Redesigning a nanobody against ribosomal protein uL22, variant by variant

The target is large ribosomal subunit protein uL22 from an unclassified member of the Spirochaetota.

Target sequence: MVARAEAKYVRISGRKVNKYGRAVKHLPYKEAKAALNLVTAHGARTLYKVMQSAVSNLMAKSKNIDEDTIKVDSVRVNEGPTLKRWRPRARGRADRIRKRTCHIEVIVSGEEIKK

Starting nanobody, numbered sequentially along the chain: QVQLVESGGGLVQAGGSLRLSCAVSGRTSGLRFVGWFRQAPGKEREFVAGILPLIDAPYVADSAKGRFTISRDNAKNSVYLQMDSLKPEDTALYYCAAILRSRYVYIYKASSYDYWGQGTQVTVSS

The predicted pose of the binder on its target:
């Protein structure tokens, strides 16, 4: 049984999120969840939320998913548009700032309980 | 090829502390996980603690929680196991092990680990 979740236009650098994705890819869900909860970085928390959504989608497909068999199959992070913003400065000046965005996809799999 | 060299073992009294070190060398790109296992005489090898080096996320077995701490020094390419409040039951041969592959990984299973050190003896006297 396989499920996915996606977050688009996340205002975080894809590089930062991809680091956490590489670390938890192919881990059991319980171990990936534990690792991402210990890291307080913004990218880790964002990935954690997308992963939880993928697991929720998996459990919506079947009421009998064995949570101990759930694994992180894929974390795909693609660069999104760069947002260009003006930051006001003192005395009427403004600086142009760039905000990177990304798109995050998590695919999980799990097995049904056999009883 | 990856090489793991453990050090820091020895004889210590119950309640004492030791710090084990695992020096990791060779082809370390793609290093997924570094773990510590121990094997007492007549027992199976068991997971003690480990770390995801990319994000420094620690894992500690229930038997060692609150007593053992794992950390990493990226500059020295070394992983440390700080063992406090040692008990005679902690007496074992301690191995450092590493996972380098991008396949599904079960960090608590010794069979998931691709490379092993020779081990360092820890003996805790009562």
């Amino acid at each position: 049984m396989v499920a996915r979740a996606e977050a688009k236009y996340v205002r975080i650098s894809g590089r930062k999120v991809n680091k956490y994705g590489r670390a938890v890819k192919h881990l059991p869900y319980k171990e990936a969840k534990a690792a991402l909860n210990l890291v307080t970085a913004h990218g880790a928390r964002t990935l954690y939320k997308v992963m939880q959504s993928a697991v929720s989608n998996l459990m919506a497909k079947s009421k009998n998913i064995d949570e101990d068999t759930i694994k992180v199959d894929s974390v795909r992070v693609n660069e999104g548009p760069t947002l260009k913003r003006w930051r006001p400065r003192a005395r009427g000046r403004a600086d142009r700032i760039r905000k990177r965005t990304c798109h995050i996809e998590v695919i999980v799999s799990g097995e049904e309980i056999k009883k | 090829q990856v090489q793991l060299v453990e050090s820091g073992g020895g004889l210590v009294q119950a309640g004492g502390s030791l710090r084990l070190s695992c020096a990791v060398s060779g082809r370390t790109s793609g290093l997924r996980f570094v773990g510590w296992f121990r094997q007492a005489p007549g027992k199976e090898r068991e997971f003690v603690a480990g770390i995801l080096p990319l994000i420094d996320a620690p894992y500690v077995a229930d038997s060692a929680k609150g007593r053992f701490t794992i950390s990493r020094d990226n500059a020295k390419n070394s992983v440390y196991l700080q063992m406090d409040s040692l008990k005679p039951e902690d007496t074992a041969l301690y191995y450092c092990a590493a996972i380098l592959r991008s396949r599904y990984v079960y960090i608590y299973k010794a069979s998931s680990y691709d490379y092993w050190g020779q081990g360092t003896q820890v003996t805790v006297s009562s």

Every structure and every effect on binding described here is computed from models, and none of it has been tested in the lab.

1. When Ala57 to Lys, Ser102 to Ile and Val105 to Leu are introduced together into the starting design, which is the first running best, predicted binding to the target declines sharply. In the starting design, CDR2 residue Ala57 sits against the target's Ala35. In CDR3, Ser102 only grazes the target's His26, while Val105 pairs with His26 backbone to backbone. The variant gives no binding arrangement the model trusts, so its new contacts can't be read. One possible problem is Lys57, which brings a charge to a spot where a small nonpolar side chain met an alanine, but the three mutations can't be separated. The starting design stays the running best.

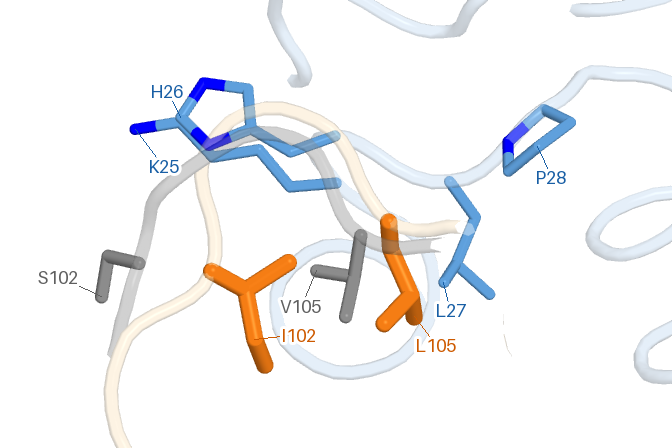
Close-up of Val105 to Leu and Ser102 to Ile, with the variant laid onto the earlier design's pose; the old side chains are gray, the new ones orange, and the target's Lys25, His26, Leu27 and Pro28 blue. Here and below, any dashes link polar atoms that lie close in one sampled model; the description keeps to bonds found in a majority of the models.

2. In the variant combining Ser102 to Gly, Tyr104 to His and Tyr106 to His, all in CDR3, predicted recognition of the target is far poorer. Before the change, Tyr104 rests on the target's His26 and Lys71 and hydrogen-bonds to Asp73, while Tyr106 covers Pro28 and hydrogen-bonds to Lys71. Afterward the model settles on no reliable pose. Histidine is smaller than tyrosine, so lost contact area is a plausible contributor, though the trio hides which mutation matters. None is kept.

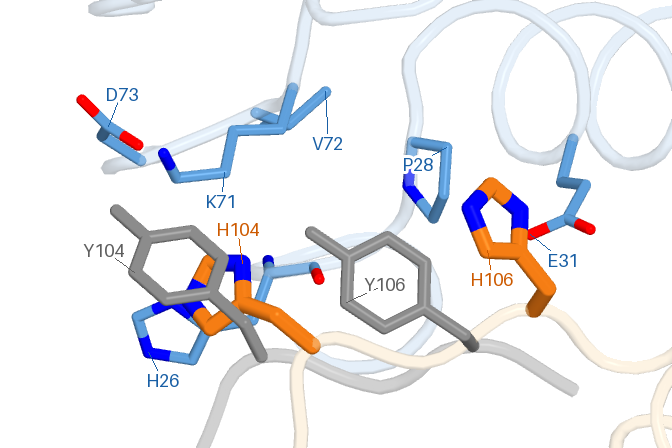
Close-up of Tyr104 to His and Tyr106 to His, with the target's His26, Pro28, Glu31, Lys71, Val72 and Asp73.

3. The modeled complex suggests that Ile55 to Leu, Tyr104 to Thr and Tyr108 to His, versus the running best, greatly loosen binding to the target. Ile55, in CDR2, nestles against the target's Lys19, Tyr20 and Ala23; Tyr104 reaches His26, Lys71 and Asp73; and Tyr108 lies along Glu31. No dependable pose emerges for the variant. Threonine has no aromatic ring to replace the one at Tyr104, which may contribute, but the blame can't be divided among the three. The running best is unchanged.

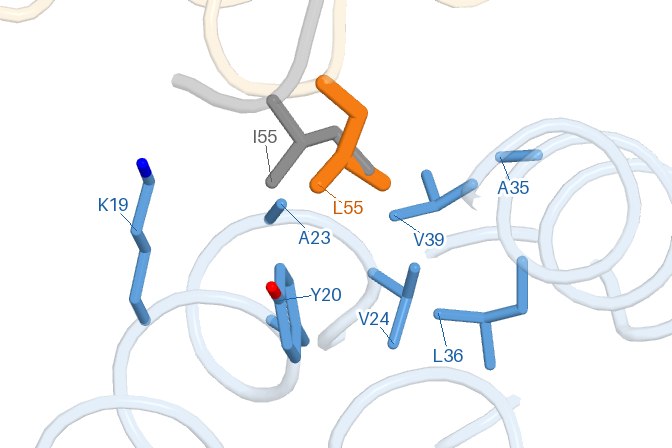
Close-up of Ile55 to Leu, with the target's Lys19, Tyr20, Ala23, Val24, Ala35, Leu36 and Val39.

4. The Ile107 to Leu mutant should bind the target more avidly than the running best, according to the model. Ile107, in CDR3, lies against the target's Glu31. Leu107 keeps that contact, adds one with the target's Leu27, and its own backbone now hydrogen-bonds to Glu31. Isoleucine and leucine are equally greasy and nearly the same size, so the gain probably comes from the different branching letting the side chain meet Leu27. This is a single mutation, so the credit is its own, and Leu107 is carried forward.

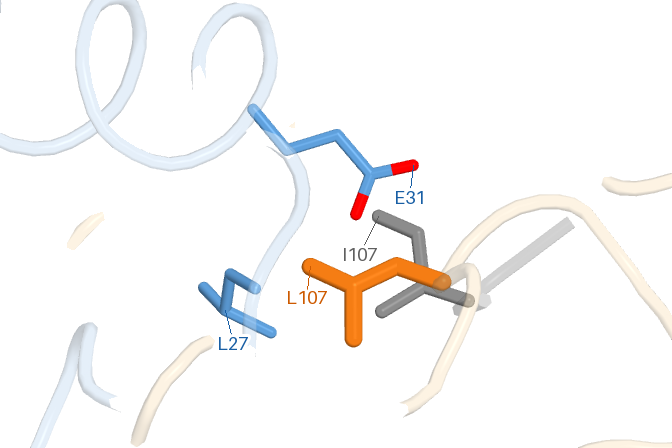
Close-up of Ile107 to Leu, with the target's Leu27 and Glu31.

5. The Leu52 to Tyr variant's predicted affinity for the target drops a long way. With Leu107 in place, CDR2 residue Leu52 makes only light contact with the target's Ala23 and Ala35. Tyrosine leaves the model without a trustworthy pose. A likely reason is bulk: a large ring may not fit where the leucine sits. Leu52 stays.

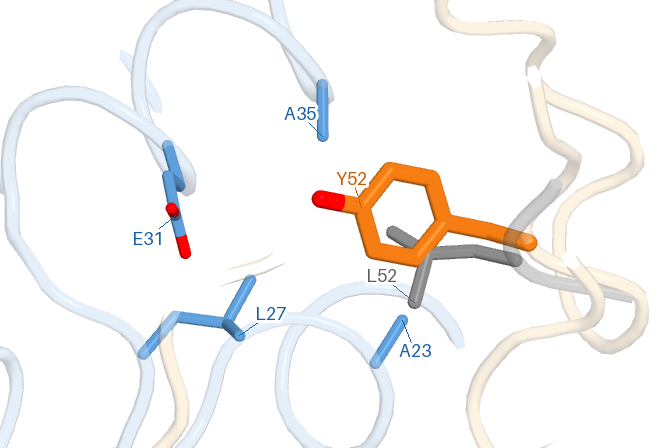
Close-up of Leu52 to Tyr, with the target's Ala23, Leu27, Glu31 and Ala35.

6. Once Leu54 to Phe is introduced, the interaction between this binder and the target is expected to weaken severely. Leu54, in CDR2, sits on the target's Lys19, Arg22 and Ala23, touching the carbon-rich parts of a helix that also carries positive charge. With phenylalanine, no pose can be relied on. Both side chains are hydrophobic, so size and shape are the more likely issue than polarity. Leu54 is retained.

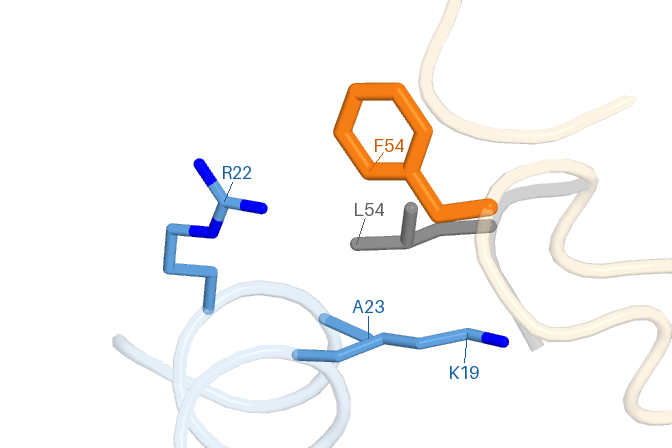
Close-up of Leu54 to Phe, with the target's Lys19, Arg22 and Ala23.

7. When Ile55 to Tyr is introduced into the running best, predicted binding to the target declines heavily. Ile55 is the neighbor of Leu54 and shares its helix, contacting the target's Lys19, Tyr20 and Ala23. The tyrosine variant has no pose worth interpreting. The added ring may simply be too large for the space the isoleucine fills. The running best keeps Ile55.

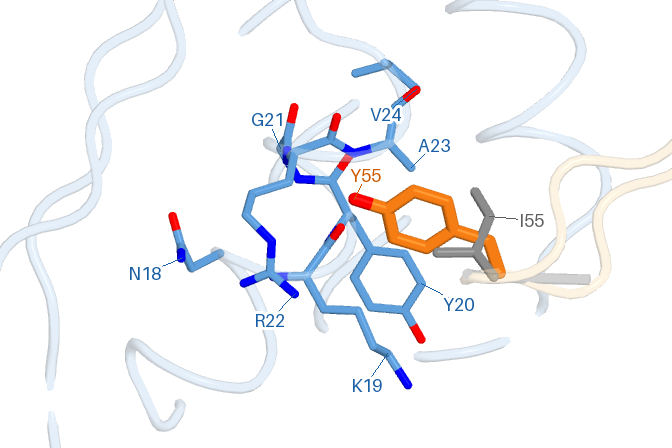
Close-up of Ile55 to Tyr, with the variant laid onto the earlier design's pose and the target's Asn18, Lys19, Tyr20, Gly21, Arg22, Ala23 and Val24.

8. In the Ala57 to Val variant, predicted recognition of the target is better. Ala57 rests on the target's Ala35, and Val57 touches the same residue, with no new partner listed. Valine is larger and still nonpolar, so it probably buries a little more greasy surface against that alanine. As a lone mutation it earns the credit, and Val57 joins Leu107 in the running best.

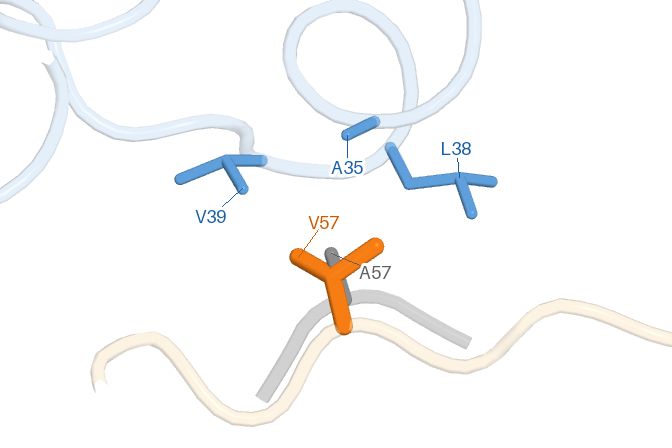
Close-up of Ala57 to Val, with the target's Ala35, Leu38 and Val39.

9. The modeled complex suggests that Arg32 to Lys, Pro58 to Gly and Arg103 to Ile, versus the running best, greatly loosen binding to the target. Yet the contacts look fuller. CDR1 residue Arg32 hydrogen-bonds to the backbone of the target's Lys25; Lys32 does so to Arg22, Ala23 and Lys25, and also rests on Leu27. Gly58 brushes Leu38 just as Pro58 did, and Ile103 gains a firmer contact with His26. Nothing in these contacts explains the fall, and the mutations can't be told apart. All three are dropped.

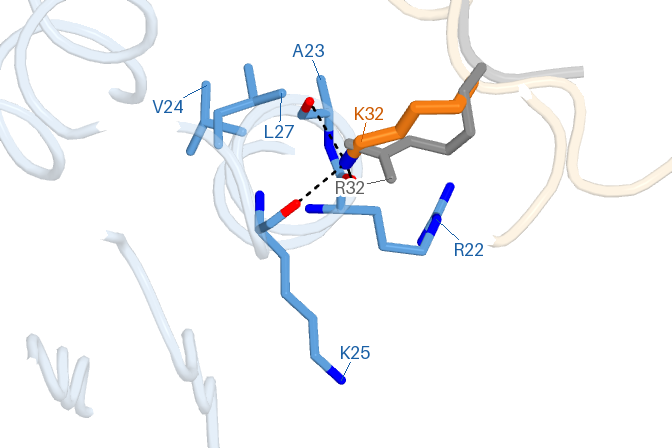
Close-up of Arg32 to Lys, with the target's Arg22, Ala23, Val24, Lys25 and Leu27.

10. The Leu52 to Tyr mutant, now tried with Val57 present, should bind the target far less avidly than the running best, by the model's estimate. Leu52 still has only slight contact with the target's Ala23 and Ala35, and tyrosine again yields no reliable pose. The same mutation therefore fares badly in two backgrounds, which fits the idea that the site has little room for a ring. Leu52 remains.

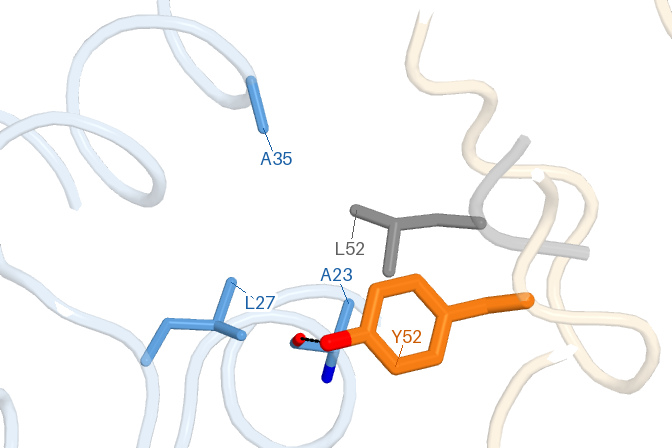
Close-up of Leu52 to Tyr in the later background, with the target's Ala23, Leu27 and Ala35.

11. The variant with Tyr59 to Ala, Tyr104 to Val and Tyr106 to Ser has a lower predicted affinity for the target. Tyr59, in CDR2, hydrogen-bonds to the backbone of the target's Glu31 and rests on Glu31 and Ala35; Ala59 has no lasting contact. Val104 trades His26, Lys71 and Asp73 for Leu27, and Ser106 trades Pro28 and Lys71 for a hydrogen bond to Glu31. Val105 also loses its backbone pairing with His26. Removing three aromatic rings likely costs contact area, though no single one can be blamed. The tyrosines stay.

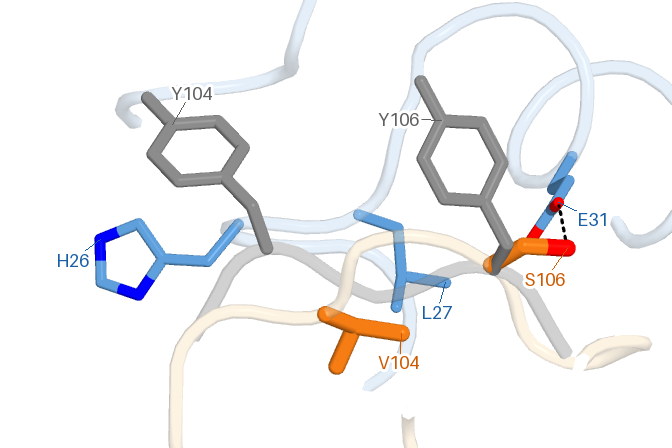
Close-up of Tyr104 to Val and Tyr106 to Ser, with the old binder laid onto the new pose and the target's His26, Leu27 and Glu31.

12. Once Leu52 to Ile is introduced, the interaction between this binder and the target is predicted to persist about unaltered. Ile52 keeps the light touches on the target's Ala23 and Ala35 and adds one on Leu27, while Tyr106 loses its packing against Lys71. The two side chains are alike in size and greasiness, which probably explains the tie. With no gain, the running best keeps Leu52.

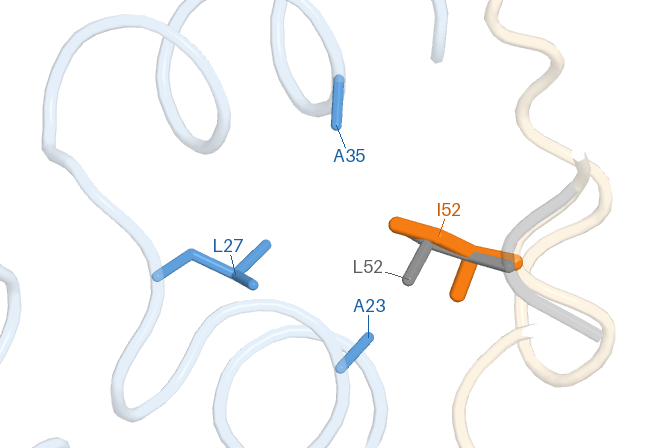
Close-up of Leu52 to Ile, with the target's Ala23, Leu27 and Ala35.

13. When Ser102 to Gly, Tyr104 to His and Tyr106 to His are introduced into the running best, predicted binding to the target declines. This time there is a pose to examine. Gly102 forms a backbone hydrogen bond to the target's His26, and Leu52 and Val105 both settle on Leu27. Against that, His104 keeps only a faint contact with Lys71, losing His26 and Asp73; His106 merely skims Pro28; and Val105's backbone pairing with His26 is gone. The smaller rings may not reach as much of the target, but the trio's effects remain tangled. It isn't adopted.

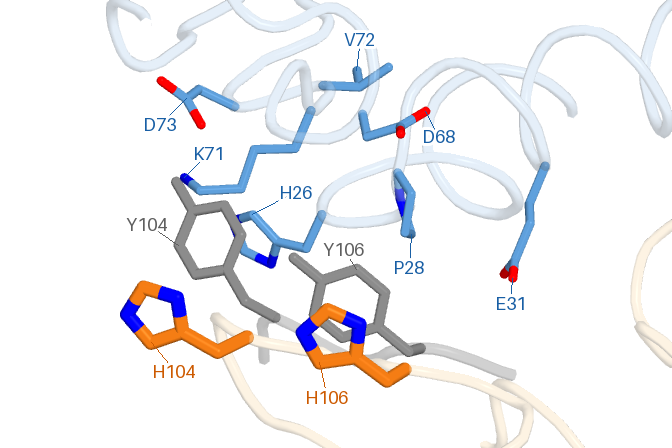
Close-up of Tyr104 to His and Tyr106 to His in the later background, with the target's His26, Pro28, Glu31, Asp68, Lys71, Val72 and Asp73.

14. In the Leu107 to Ser variant, predicted recognition of the target is far poorer. Leu107 rests on the target's Leu27 and Glu31 and offers a backbone hydrogen bond to Glu31. Serine leaves no pose the model stands behind. Being small and polar, it can't replace leucine's greasy contact with Leu27, a likely part of the loss. Leu107 is kept.

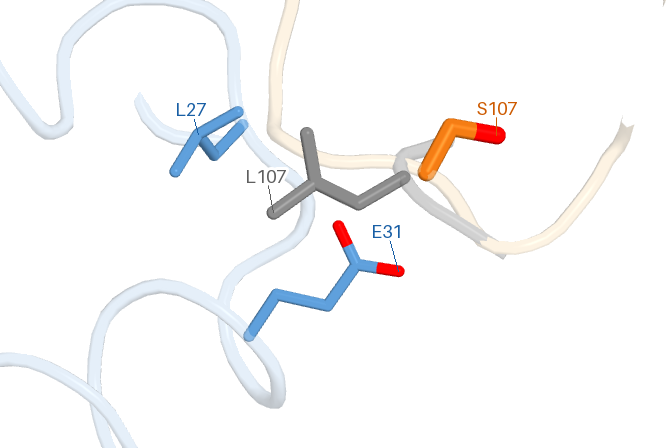
Close-up of Leu107 to Ser, with the variant laid onto the earlier design's pose and the target's Leu27 and Glu31.

15. The modeled complex suggests that Arg32 to Tyr, versus the running best, greatly loosens binding to the target. Arg32's side chain hydrogen-bonds to the backbone of the target's Lys25. Tyr32 bonds to the backbone of Ala23 instead and rests on Ala23 and Leu27, while Tyr106 gives up its packing on Lys71. One hydrogen bond replaces another and greasy contact is added, so the listed contacts don't account for so large a drop. Arg32 stays.

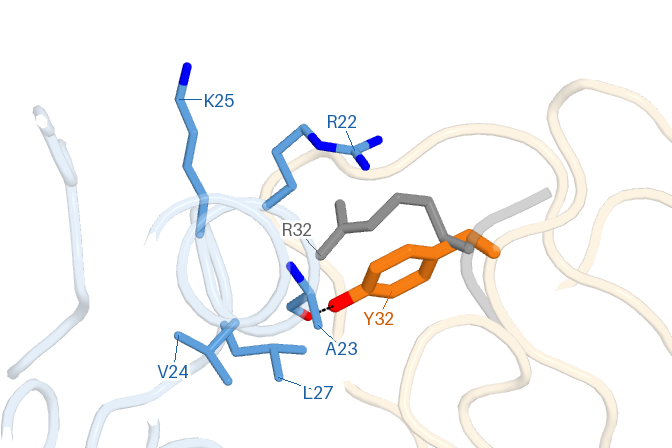
Close-up of Arg32 to Tyr, with the target's Arg22, Ala23, Val24, Lys25 and Leu27.

16. The mutant carrying Tyr59 to Arg, Arg103 to Asp and Val105 to Thr should bind the target far less avidly than the running best, as modeled. Arg59 forms a salt bridge with the target's Glu31 but gives up Tyr59's hydrogen bond to that residue's backbone and its packing on Glu31 and Ala35. Asp103 grazes His26 as Arg103 did, and Thr105 preserves the backbone pairing with His26. The salt bridge may not repay the loss of the tyrosine's contacts, but the other two mutations could also matter. None is carried on.

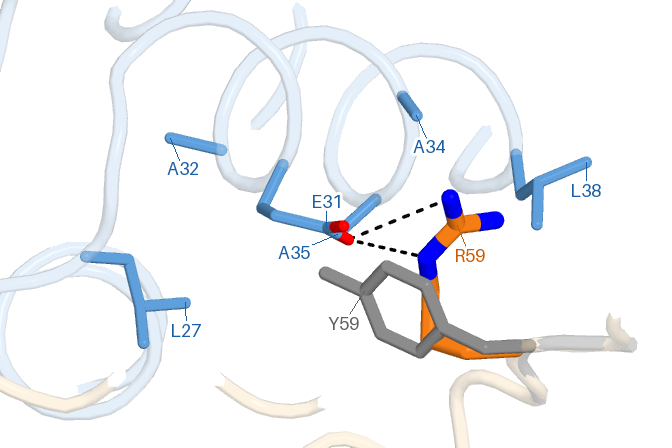
Close-up of Tyr59 to Arg, with the target's Leu27, Glu31, Ala32, Ala34, Ala35 and Leu38.

17. The predicted affinity for the target of the variant with Arg101 to Tyr, Ser102 to Gly and Tyr106 to His increases. Arg101 has no lasting contact, whereas Tyr101 rests on the target's Arg22. Gly102 still only grazes His26. His106 keeps Pro28 but loses both the packing and the hydrogen bond with Lys71, and Arg32 now also rests on Leu27. The new Tyr101 contact may help offset what His106 gives up, though the three mutations aren't isolated. All three enter the running best.

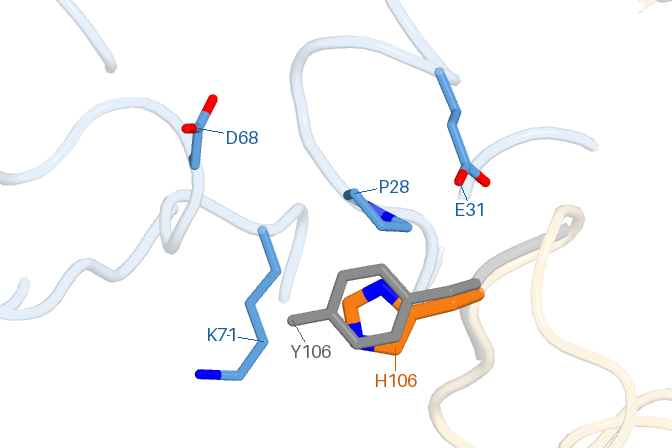
Close-up of Tyr106 to His, with the target's Pro28, Glu31, Asp68 and Lys71.

This last variant is the best design overall, predicted to bind far better than the starting one. It carries Val57, Tyr101, Gly102, His106 and Leu107.

Final nanobody sequence: QVQLVESGGGLVQAGGSLRLSCAVSGRTSGLRFVGWFRQAPGKEREFVAGILPLIDVPYVADSAKGRFTISRDNAKNSVYLQMDSLKPEDTALYYCAAILYGRYVHLYKASSYDYWGQGTQVTVSS

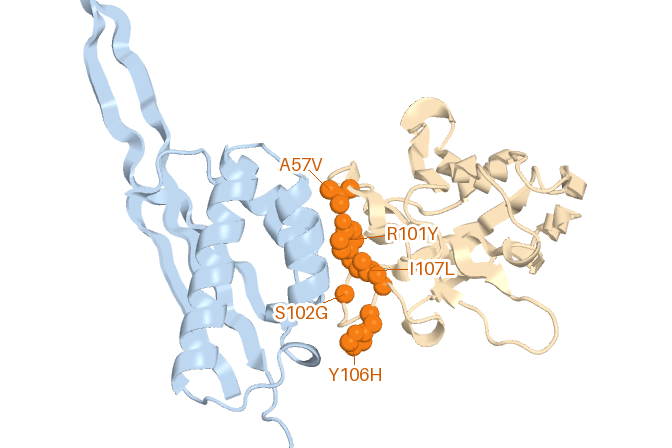
The whole final complex, with the target pale blue, the binder pale orange, and the side chains that differ from the start shown as orange spheres.

What this target wants from a binder

The predictions favor a greasy, closely fitted core. Binder position 107 is the clearest case: leucine beats isoleucine, and serine fails badly, against the target's Leu27 and Glu31. At position 57, facing Ala35, valine beats alanine; lysine appears only in a losing trio. Positions 54 and 55 favor the medium-sized Leu54 and Ile55 against the helix containing Lys19 and Ala23, and a larger ring at either is predicted to be very costly. Position 52 accepts leucine or isoleucine about equally but not tyrosine.

Around that core, polar and aromatic contacts seem to help. Arg32 is favored over tyrosine, for reasons the contacts don't show, and lysine there was tried only in a losing group. Tyr59, on Glu31 and Ala35, and Tyr104, on His26, Lys71 and Asp73, are worth keeping, since every replacement came in a losing combination, though never alone. The same caution covers Val105, whose backbone pairs with His26. Position 106 is less settled: histidine appears in losing groups with His104 and in the winning one with Tyr104 and Tyr101. Tyr101 itself looks promising against Arg22, but hasn't been isolated.

What to avoid, then, is oversized rings at 52, 54 and 55, a small polar residue at 107, and judging a mutation by its contact list alone: a new salt bridge or extra hydrogen bonds accompanied some of the steepest predicted losses.